Side-chain swaps in a minibinder for a carboxyltransferase domain-containing protein

The target was a carboxyltransferase domain-containing protein from Actinomycetota, possibly a single domain of it. Its site, built from loops and strands, mixed nonpolar patches with charged side chains.

Target sequence: MSGASLEILKTGPLALVEDLGRAGLSHLGVTRSGAADRRSHTLANRLVANPGDRATVEVMLGGFTARVRGGGREGVAIAVTGADTDPAVDGVPFGTNSIHYAQDGEVISLSPPPSGLRSYLAVRGGFDVEPVLGSRSYDVMSAIGPGPLQPGDVLPIGEHTDDFPELDQAPVAAIADDVVELRVVPGPRDDWFVDPDILVRTNWQVTNRSDRVGMRLIGMPLEYRRPDTQLPSEGATRGAIQVPPTGFPVILGPDHPVTGGYPVIGVVVDDDIDKVAQARPGQTVRLHWSRPRRPFEGADG

Starting binder, 81 residues: MYTFEEVTELAEKNPKKMNKLDLEWKDKDGETLVFDEQENFFLYLLYLFKKVKKSSDDEEESEENKKALESFIEAFLKYLQ

Modelled complex:
Amino acid sequence: MSGASLEILKTGPLALVEDLGRAGLSHLGVTRSGAADRRSHTLANRLVANPGDRATVEVMLGGFTARVRGGGREGVAIAVTGADTDPAVDGVPFGTNSIHYAQDGEVISLSPPPSGLRSYLAVRGGFDVEPVLGSRSYDVMSAIGPGPLQPGDVLPIGEHTDDFPELDQAPVAAIADDVVELRVVPGPRDDWFVDPDILVRTNWQVTNRSDRVGMRLIGMPLEYRRPDTQLPSEGATRGAIQVPPTGFPVILGPDHPVTGGYPVIGVVVDDDIDKVAQARPGQTVRLHWSRPRRPFEGADG
Amino acid sequence: MYTFEEVTELAEKNPKKMNKLDLEWKDKDGETLVFDEQENFFLYLLYLFKKVKKSSDDEEESEENKKALESFIEAFLKYLQ
Repeated sequence: MSGASLEILKTGPLALVEDLGRAGLSHLGVTRSGAADRRSHTLANRLVANPGDRATVEVMLGGFTARVRGGGREGVAIAVTGADTDPAVDGVPFGTNSIHYAQDGEVISLSPPPSGLRSYLAVRGGFDVEPVLGSRSYDVMSAIGPGPLQPGDVLPIGEHTDDFPELDQAPVAAIADDVVELRVVPGPRDDWFVDPDILVRTNWQVTNRSDRVGMRLIGMPLEYRRPDTQLPSEGATRGAIQVPPTGFPVILGPDHPVTGGYPVIGVVVDDDIDKVAQARPGQTVRLHWSRPRRPFEGADG
Repeated sequence: MYTFEEVTELAEKNPKKMNKLDLEWKDKDGETLVFDEQENFFLYLLYLFKKVKKSSDDEEESEENKKALESFIEAFLKYLQ
């Protein structure tokens, strides 16, 4: 044990330990899970010279405080990425997407962000909690992993061996606070719908029933071409857009089930999936085909 | 009336209730909403606070939104008892 740790004082609405998840276990019914916004998680680790797969704390909507214990003369290197929580140590702001140091006894705080949803706190050395099935991630659907953090929890900090890179800054795109634009690869079951192009013509609203399992949208409903047809269970993937018989799309999150029984009309492109993790209820989502879709019914004209 | 942060603090003090969350609430239209996960509860709470803020220019709309928020918080307080 490195001798350093974080004592959780306040969690805010939800704080989870997340790494990049449990790859390769879908045949056992285990979904990968992992950070909902992988880019922000990986950046937080990189800023503190961690390998990208070390555990971070995923903080939903800020309100998070933790006290540093130990860290020696230099303290504990930290970084906060994702939604901008005006991160501070003992009330002194240090900035999102930058490295800072917190000394023994000092308090790290993440305030409520004005936009976005999830933020990532990394410490150099990573959070050395006990892995479950090869990962330190918590999966909210299956309840696999260390469980949501609570006040009084103590997160041990692991050892570090990597040298800092020469440049510790990284430019990042701002998180949208109005319209979220997502590119979508059509299919494989886009032909299951009477008019699949409703998907890209509709201003979808993010519902209040969204979580790490899926972002649920409301708008102009999609209709099945054959309403009595059942789909055999298929493998599911993060970023897939399922459409149940109700016609309202669900974009699958990191804690999605390993299989699903609803047709997938399209899949969010890899570069855009992390935007899903930052969308709040009430935001508008616009979807765009990333390549031409085969014309529906109109190919005969 | 409680702030978003004060409701969050109440939730933090009640981890067993929050881990087994099962809150029912009727909205102004009579629809029953069920909150059985912490993310959904807090996202809806945030939504209600934002509705109050966005309607501050219209006294009638603002009062309706405040009543909904107060009713939701009251339901949560009863759930915690």

All structures and binding outcomes described here were predicted, not measured. At the start, the binder's first helix lay against target residues Lys10 to Pro13, and its third helix ran past target Met60, Leu61, Asn208 to Arg212, Arg280 and Pro281. Each variant was made from, and compared with, the best design so far, called the template.

The first variant combined Phe4 to Asp with Glu12 to Ser, and the predicted call was far worse. In the template's first helix, Phe4 rested on target Pro13, while Glu12 lay against target Lys10 and Pro151 and hydrogen-bonded to Thr11 and Gly12. The variant had no reliable placement on the target. Aspartate offers proline little nonpolar surface, and serine has a shorter reach than glutamate, so either swap could have been responsible. Neither was kept.

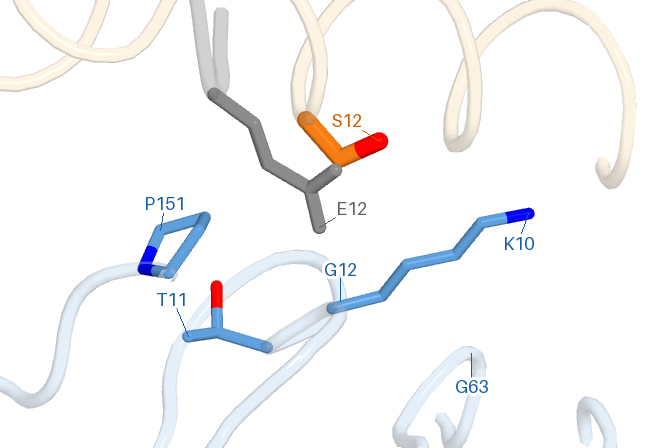
Binder Glu12 to Ser is shown near target Lys10, Thr11, Gly12 and Pro151, with the old side chain gray, the new one orange and the target's residues blue. Each close-up shows one of several predicted models, with close polar atoms joined by dashes; the description keeps to bonds found in a majority of the models.

Carrying Leu46 to Phe, in the third helix, the modelled complex appeared more stable than the template. Both side chains met target Leu61 and Arg280, but the broader ring probably covered the leucine and the arginine's long flank better. Nearby, binder Glu39 gained packing against target Arg212, and binder Tyr47 against target Pro281. This variant became the template.

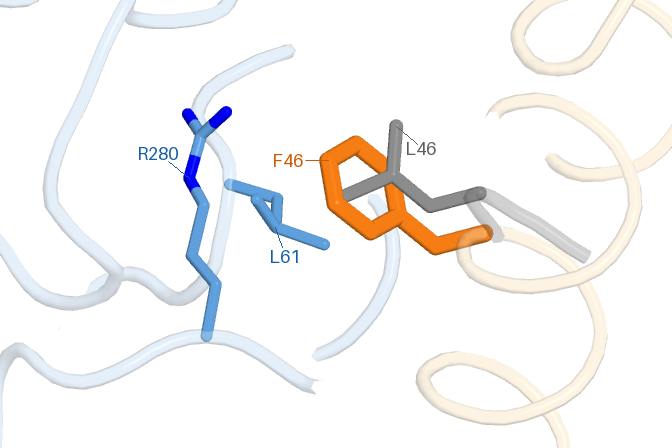
Binder Leu46 to Phe is shown beside target Leu61 and Arg280.

Asn40 to Met with Leu43 to Ser, both in the third helix, yielded a binder predicted to grip far less firmly than the template. Asn40 had only grazed target Asn208, Arg209 and Ser210, whereas Leu43 had nestled against target Met60, Leu117 and Pro281. Serine is a poor match for such a nonpolar patch, but the pairing left the cause open. No convincing complex formed, and the template stayed.

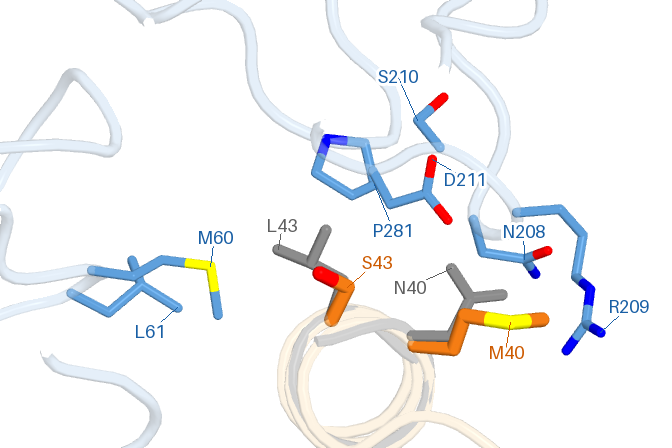
Binder Asn40 to Met and Leu43 to Ser are laid onto the template's pose, near target Met60, Asn208, Arg209 and Pro281.

For the variant with Asn40 to Met alone, the predicted affinity declined sharply. This single swap left the binder without a dependable position and was discarded. The asparagine's light contacts did not explain so large a loss, though a long, nonpolar methionine may fit badly against the target's polar loop.

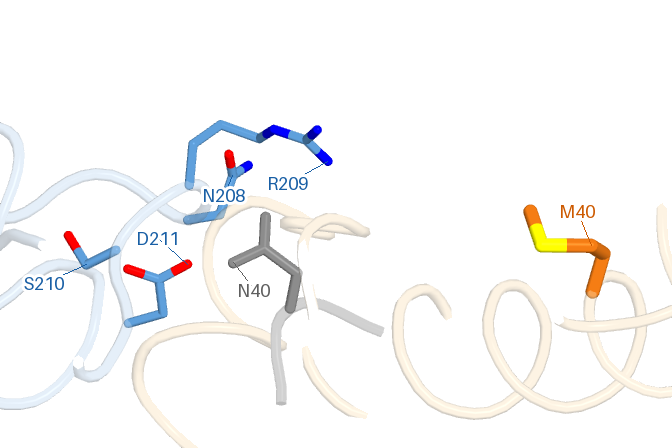
Binder Asn40 to Met is laid onto the template's pose, beside target Asn208 to Asp211.

For Glu12 to Tyr, the computed call was far worse. The binder's glutamate had hydrogen-bonded to target Thr11 and to the backbone of Thr11 and Gly12. A carboxylate can accept several such bonds in a small space, which a bulky phenol probably could not reproduce. The variant found no clear binding mode, so Glu12 remained.

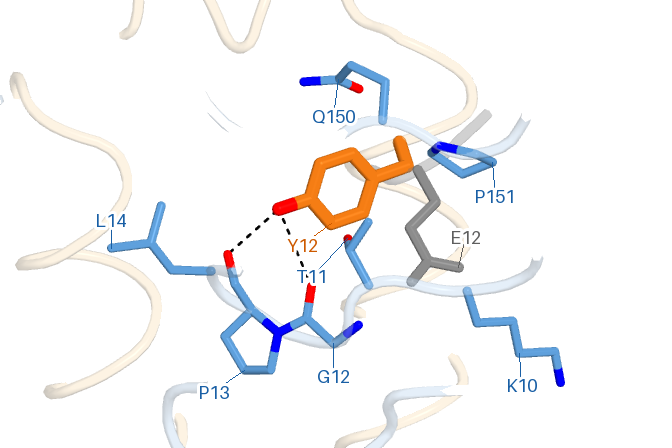
Binder Glu12 to Tyr is shown with target Lys10 to Leu14, Gln150 and Pro151.

With Tyr47 to Phe, in the third helix, the predicted complex appeared about as stable as the template. Either ring lay against target Asn208 and Pro281, suggesting that the hydroxyl contributed little. The template retained tyrosine.

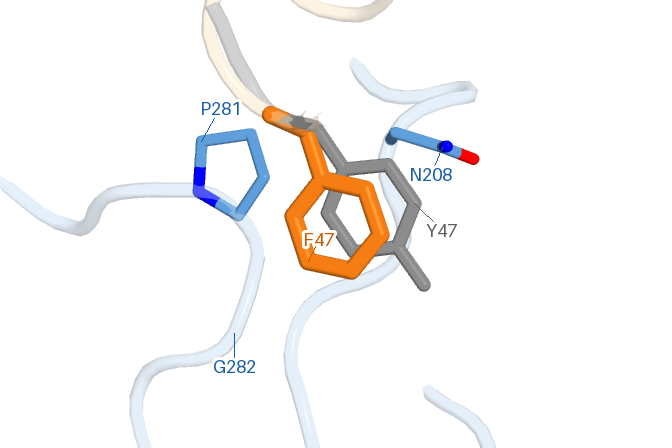
Binder Tyr47 to Phe is shown near target Asn208, Pro281 and Gly282.

Gln38 to Arg, early in the same helix, yielded a binder expected to grip about as firmly as the template. Both residues touched target Leu14, plausibly through their hydrocarbon stems. Binder Phe35 gained a contact with target Arg209 without evident benefit, and the swap was not carried forward.

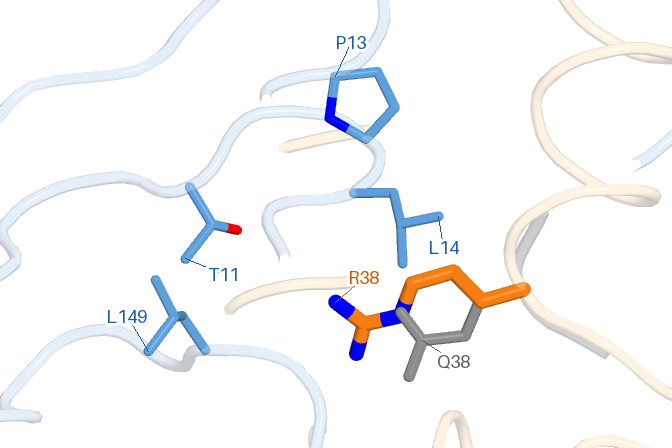
Binder Gln38 to Arg is shown near target Thr11, Pro13, Leu14 and Leu149.

For the variant joining Leu43 to Ser with Tyr47 to Phe, the computed affinity fell steeply. The binder could not be placed with confidence, and the pair was dropped. Because Tyr47 to Phe had been neutral alone, the likely cause was the small, polar serine, which could not cover target Met60, Leu117 and Pro281 as leucine had.

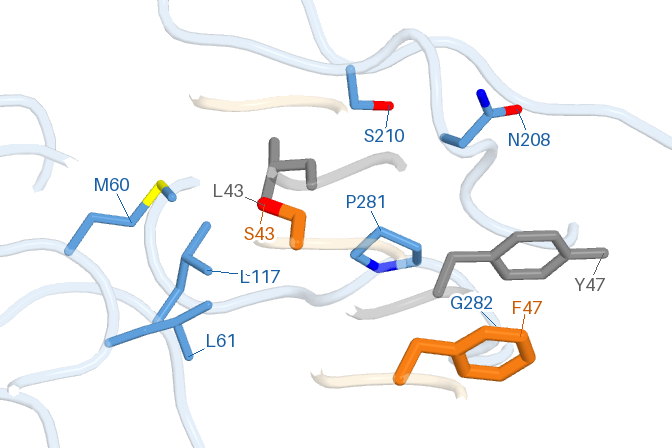
Binder Leu43 to Ser and Tyr47 to Phe are shown with target Met60, Leu117, Asn208 and Pro281.

Leu43 to Ser with Ser56 to Lys drew a predicted call of far worse. Binder Ser56 sat in a loop with no lasting target contact, so the loss of a credible complex again pointed to the nonpolar packing of Leu43. The template was unchanged.

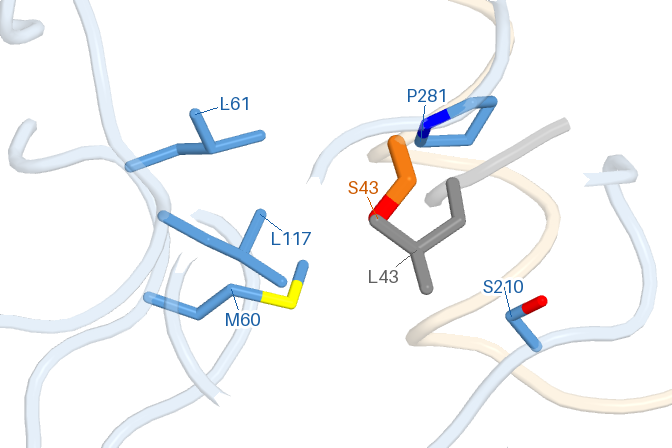
Binder Leu43 to Ser is shown among target Met60, Leu61, Leu117, Ser210 and Pro281.

Carrying Glu37 to Thr and Leu48 to His, the modelled complex appeared more stable than the template. Glu37, in the loop before the third helix, had held a negative charge close to target Asp211. Neutral threonine merely brushed that aspartate and presumably eased the repulsion. Neither residue at binder position 48, in the third helix, touched the target steadily, while binder Phe35 gained packing against target Arg209. The two swaps were not tested separately, and both entered the template.

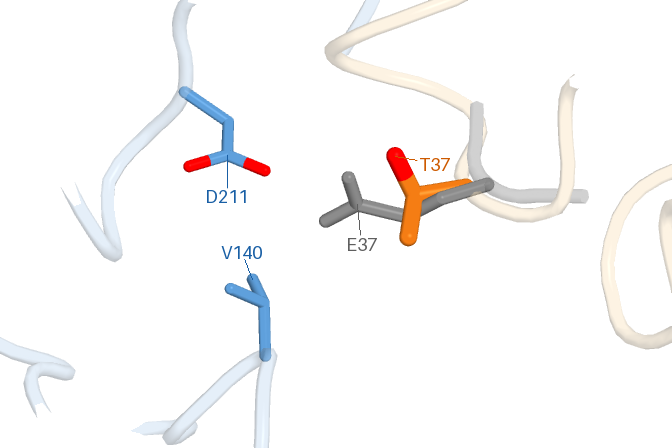
Binder Glu37 to Thr is shown near target Val140 and Asp211.

Glu39 to Lys with Tyr47 to Glu yielded a binder predicted to hold the target far less firmly than the template. From the third helix, Glu39 had formed a salt bridge with target Arg118, hydrogen-bonded to the backbone of target Arg212, and fitted against Leu14, Met60, Asp211 and Arg212. Lysine would bring a positive charge toward Arg118, while glutamate at binder position 47 would remove the ring from target Pro281. Either might explain why no trustworthy complex emerged, and both were set aside.

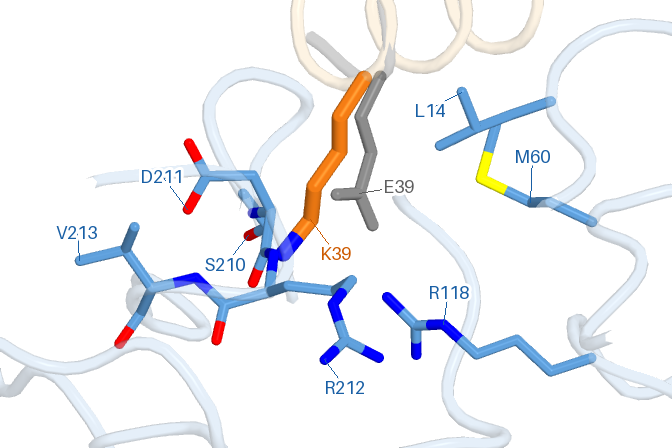
Binder Glu39 to Lys is laid onto the template's pose, near target Leu14, Met60, Arg118, Asp211 and Arg212.

For the variant combining Glu12 to Pro, Glu39 to Val and Phe42 to Ile, the predicted affinity dropped greatly. It lacked both hydrogen-bonding carboxylates, as well as the third-helix ring that had rested on target Pro13, and proline may also have distorted the first helix. With no settled binding mode and three plausible causes, blame could not be divided. The template stood.

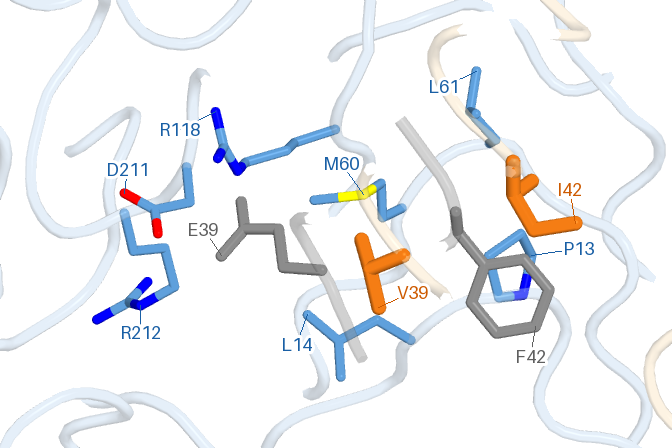
Binder Glu39 to Val and Phe42 to Ile are shown with target Pro13, Leu14, Met60 and Arg118.

For Glu9 to Asp, Glu39 to Thr and Phe42 to Tyr together, the computed call was far worse. Aspartate shortened a first-helix side chain that had formed a salt bridge with target Lys10, and tyrosine added a hydroxyl to the ring on target Pro13. Threonine lacked the charge and reach to pair with target Arg118, making it the chief suspect, though an unproven one. The binder's position became uncertain, and none of the swaps was kept.

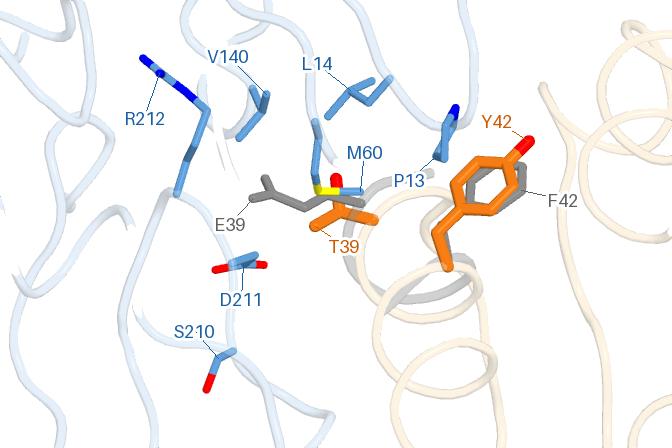
Binder Glu39 to Thr and Phe42 to Tyr are shown with target Pro13, Leu14, Met60, Asp211 and Arg212.

Carrying Thr8 to Val, Asn40 to Asp and Ala68 to Glu, the predicted complex appeared more stable than the template. In that template, Asn40 had hydrogen-bonded to target Arg209 and the backbone of Asn208. Aspartate formed a salt bridge with Arg209 instead and, unlike methionine, kept the position short and polar. Val8 in the first helix met target Gly12 and Pro13 as threonine had, position 68 in the fourth helix still made no steady contact, and binder Tyr47 gained a contact with target Gly282. The salt bridge was a plausible explanation but was not isolated. All three swaps joined the template.

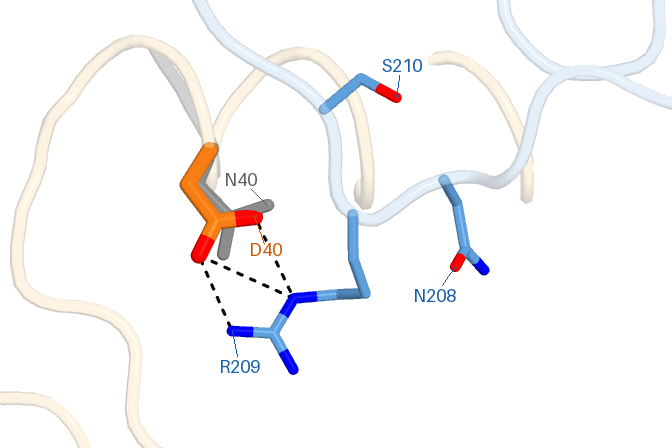
Binder Asn40 to Asp is shown beside target Asn208, Arg209 and Ser210.

Tyr44 to Phe, in the third helix, yielded a binder expected to grip about as firmly as the template. Both rings leaned on target Asn208 and Arg209, so this hydroxyl also seemed dispensable. Tyrosine was retained.

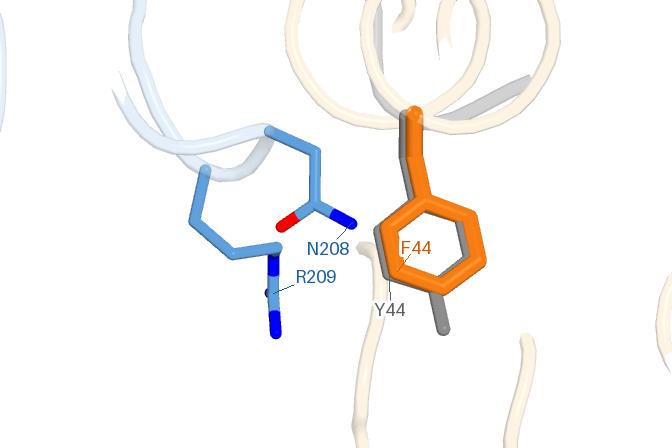
Binder Tyr44 to Phe is shown beside target Asn208 and Arg209.

The best design therefore carried Thr8 to Val, Glu37 to Thr, Asn40 to Asp, Leu46 to Phe, Leu48 to His and Ala68 to Glu. It was predicted to bind far better than the starting design, with a confidently modelled interface in which binder His48 now hydrogen-bonded to target Asn208.

Final sequence: MYTFEEVVELAEKNPKKMNKLDLEWKDKDGETLVFDTQEDFFLYLFYHFKKVKKSSDDEEESEENKKELESFIEAFLKYLQ

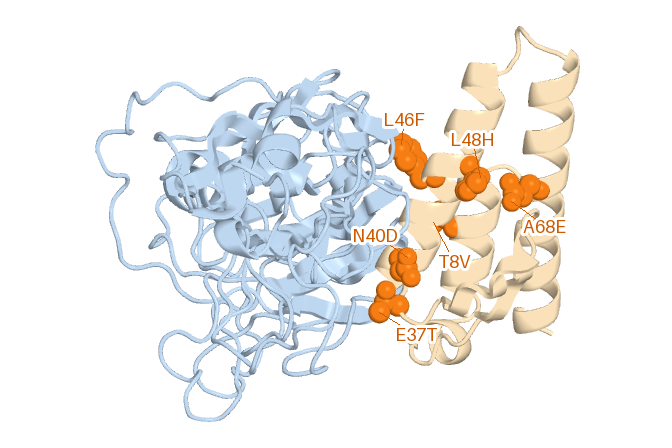
The whole final complex is shown with the target pale blue, the binder pale orange and the side chains that differ from the start as orange spheres.

Overall, the predictions favored an interface carried by the binder's first and third helices. The first needed Glu12 to hydrogen-bond with the target's Thr11 and Gly12, and it presented nonpolar Phe4 and Val8 to target Pro13. The third did best with nonpolar Leu43 against target Met60, Leu117 and Pro281, and aromatic Phe46 against target Leu61 and Arg280. At binder positions 44 and 47, tyrosine and phenylalanine served about equally.

On the less direct evidence of combined swaps, the predictions also favored matched charges: binder Glu39 facing target Arg118, a short acidic residue at binder position 40 facing target Arg209, and a neutral one at binder position 37 beside target Asp211. The binder changes they argued against were a bulky ring at position 12, methionine at 40, serine at 43, and every tested combination that gave up Glu12 or Glu39.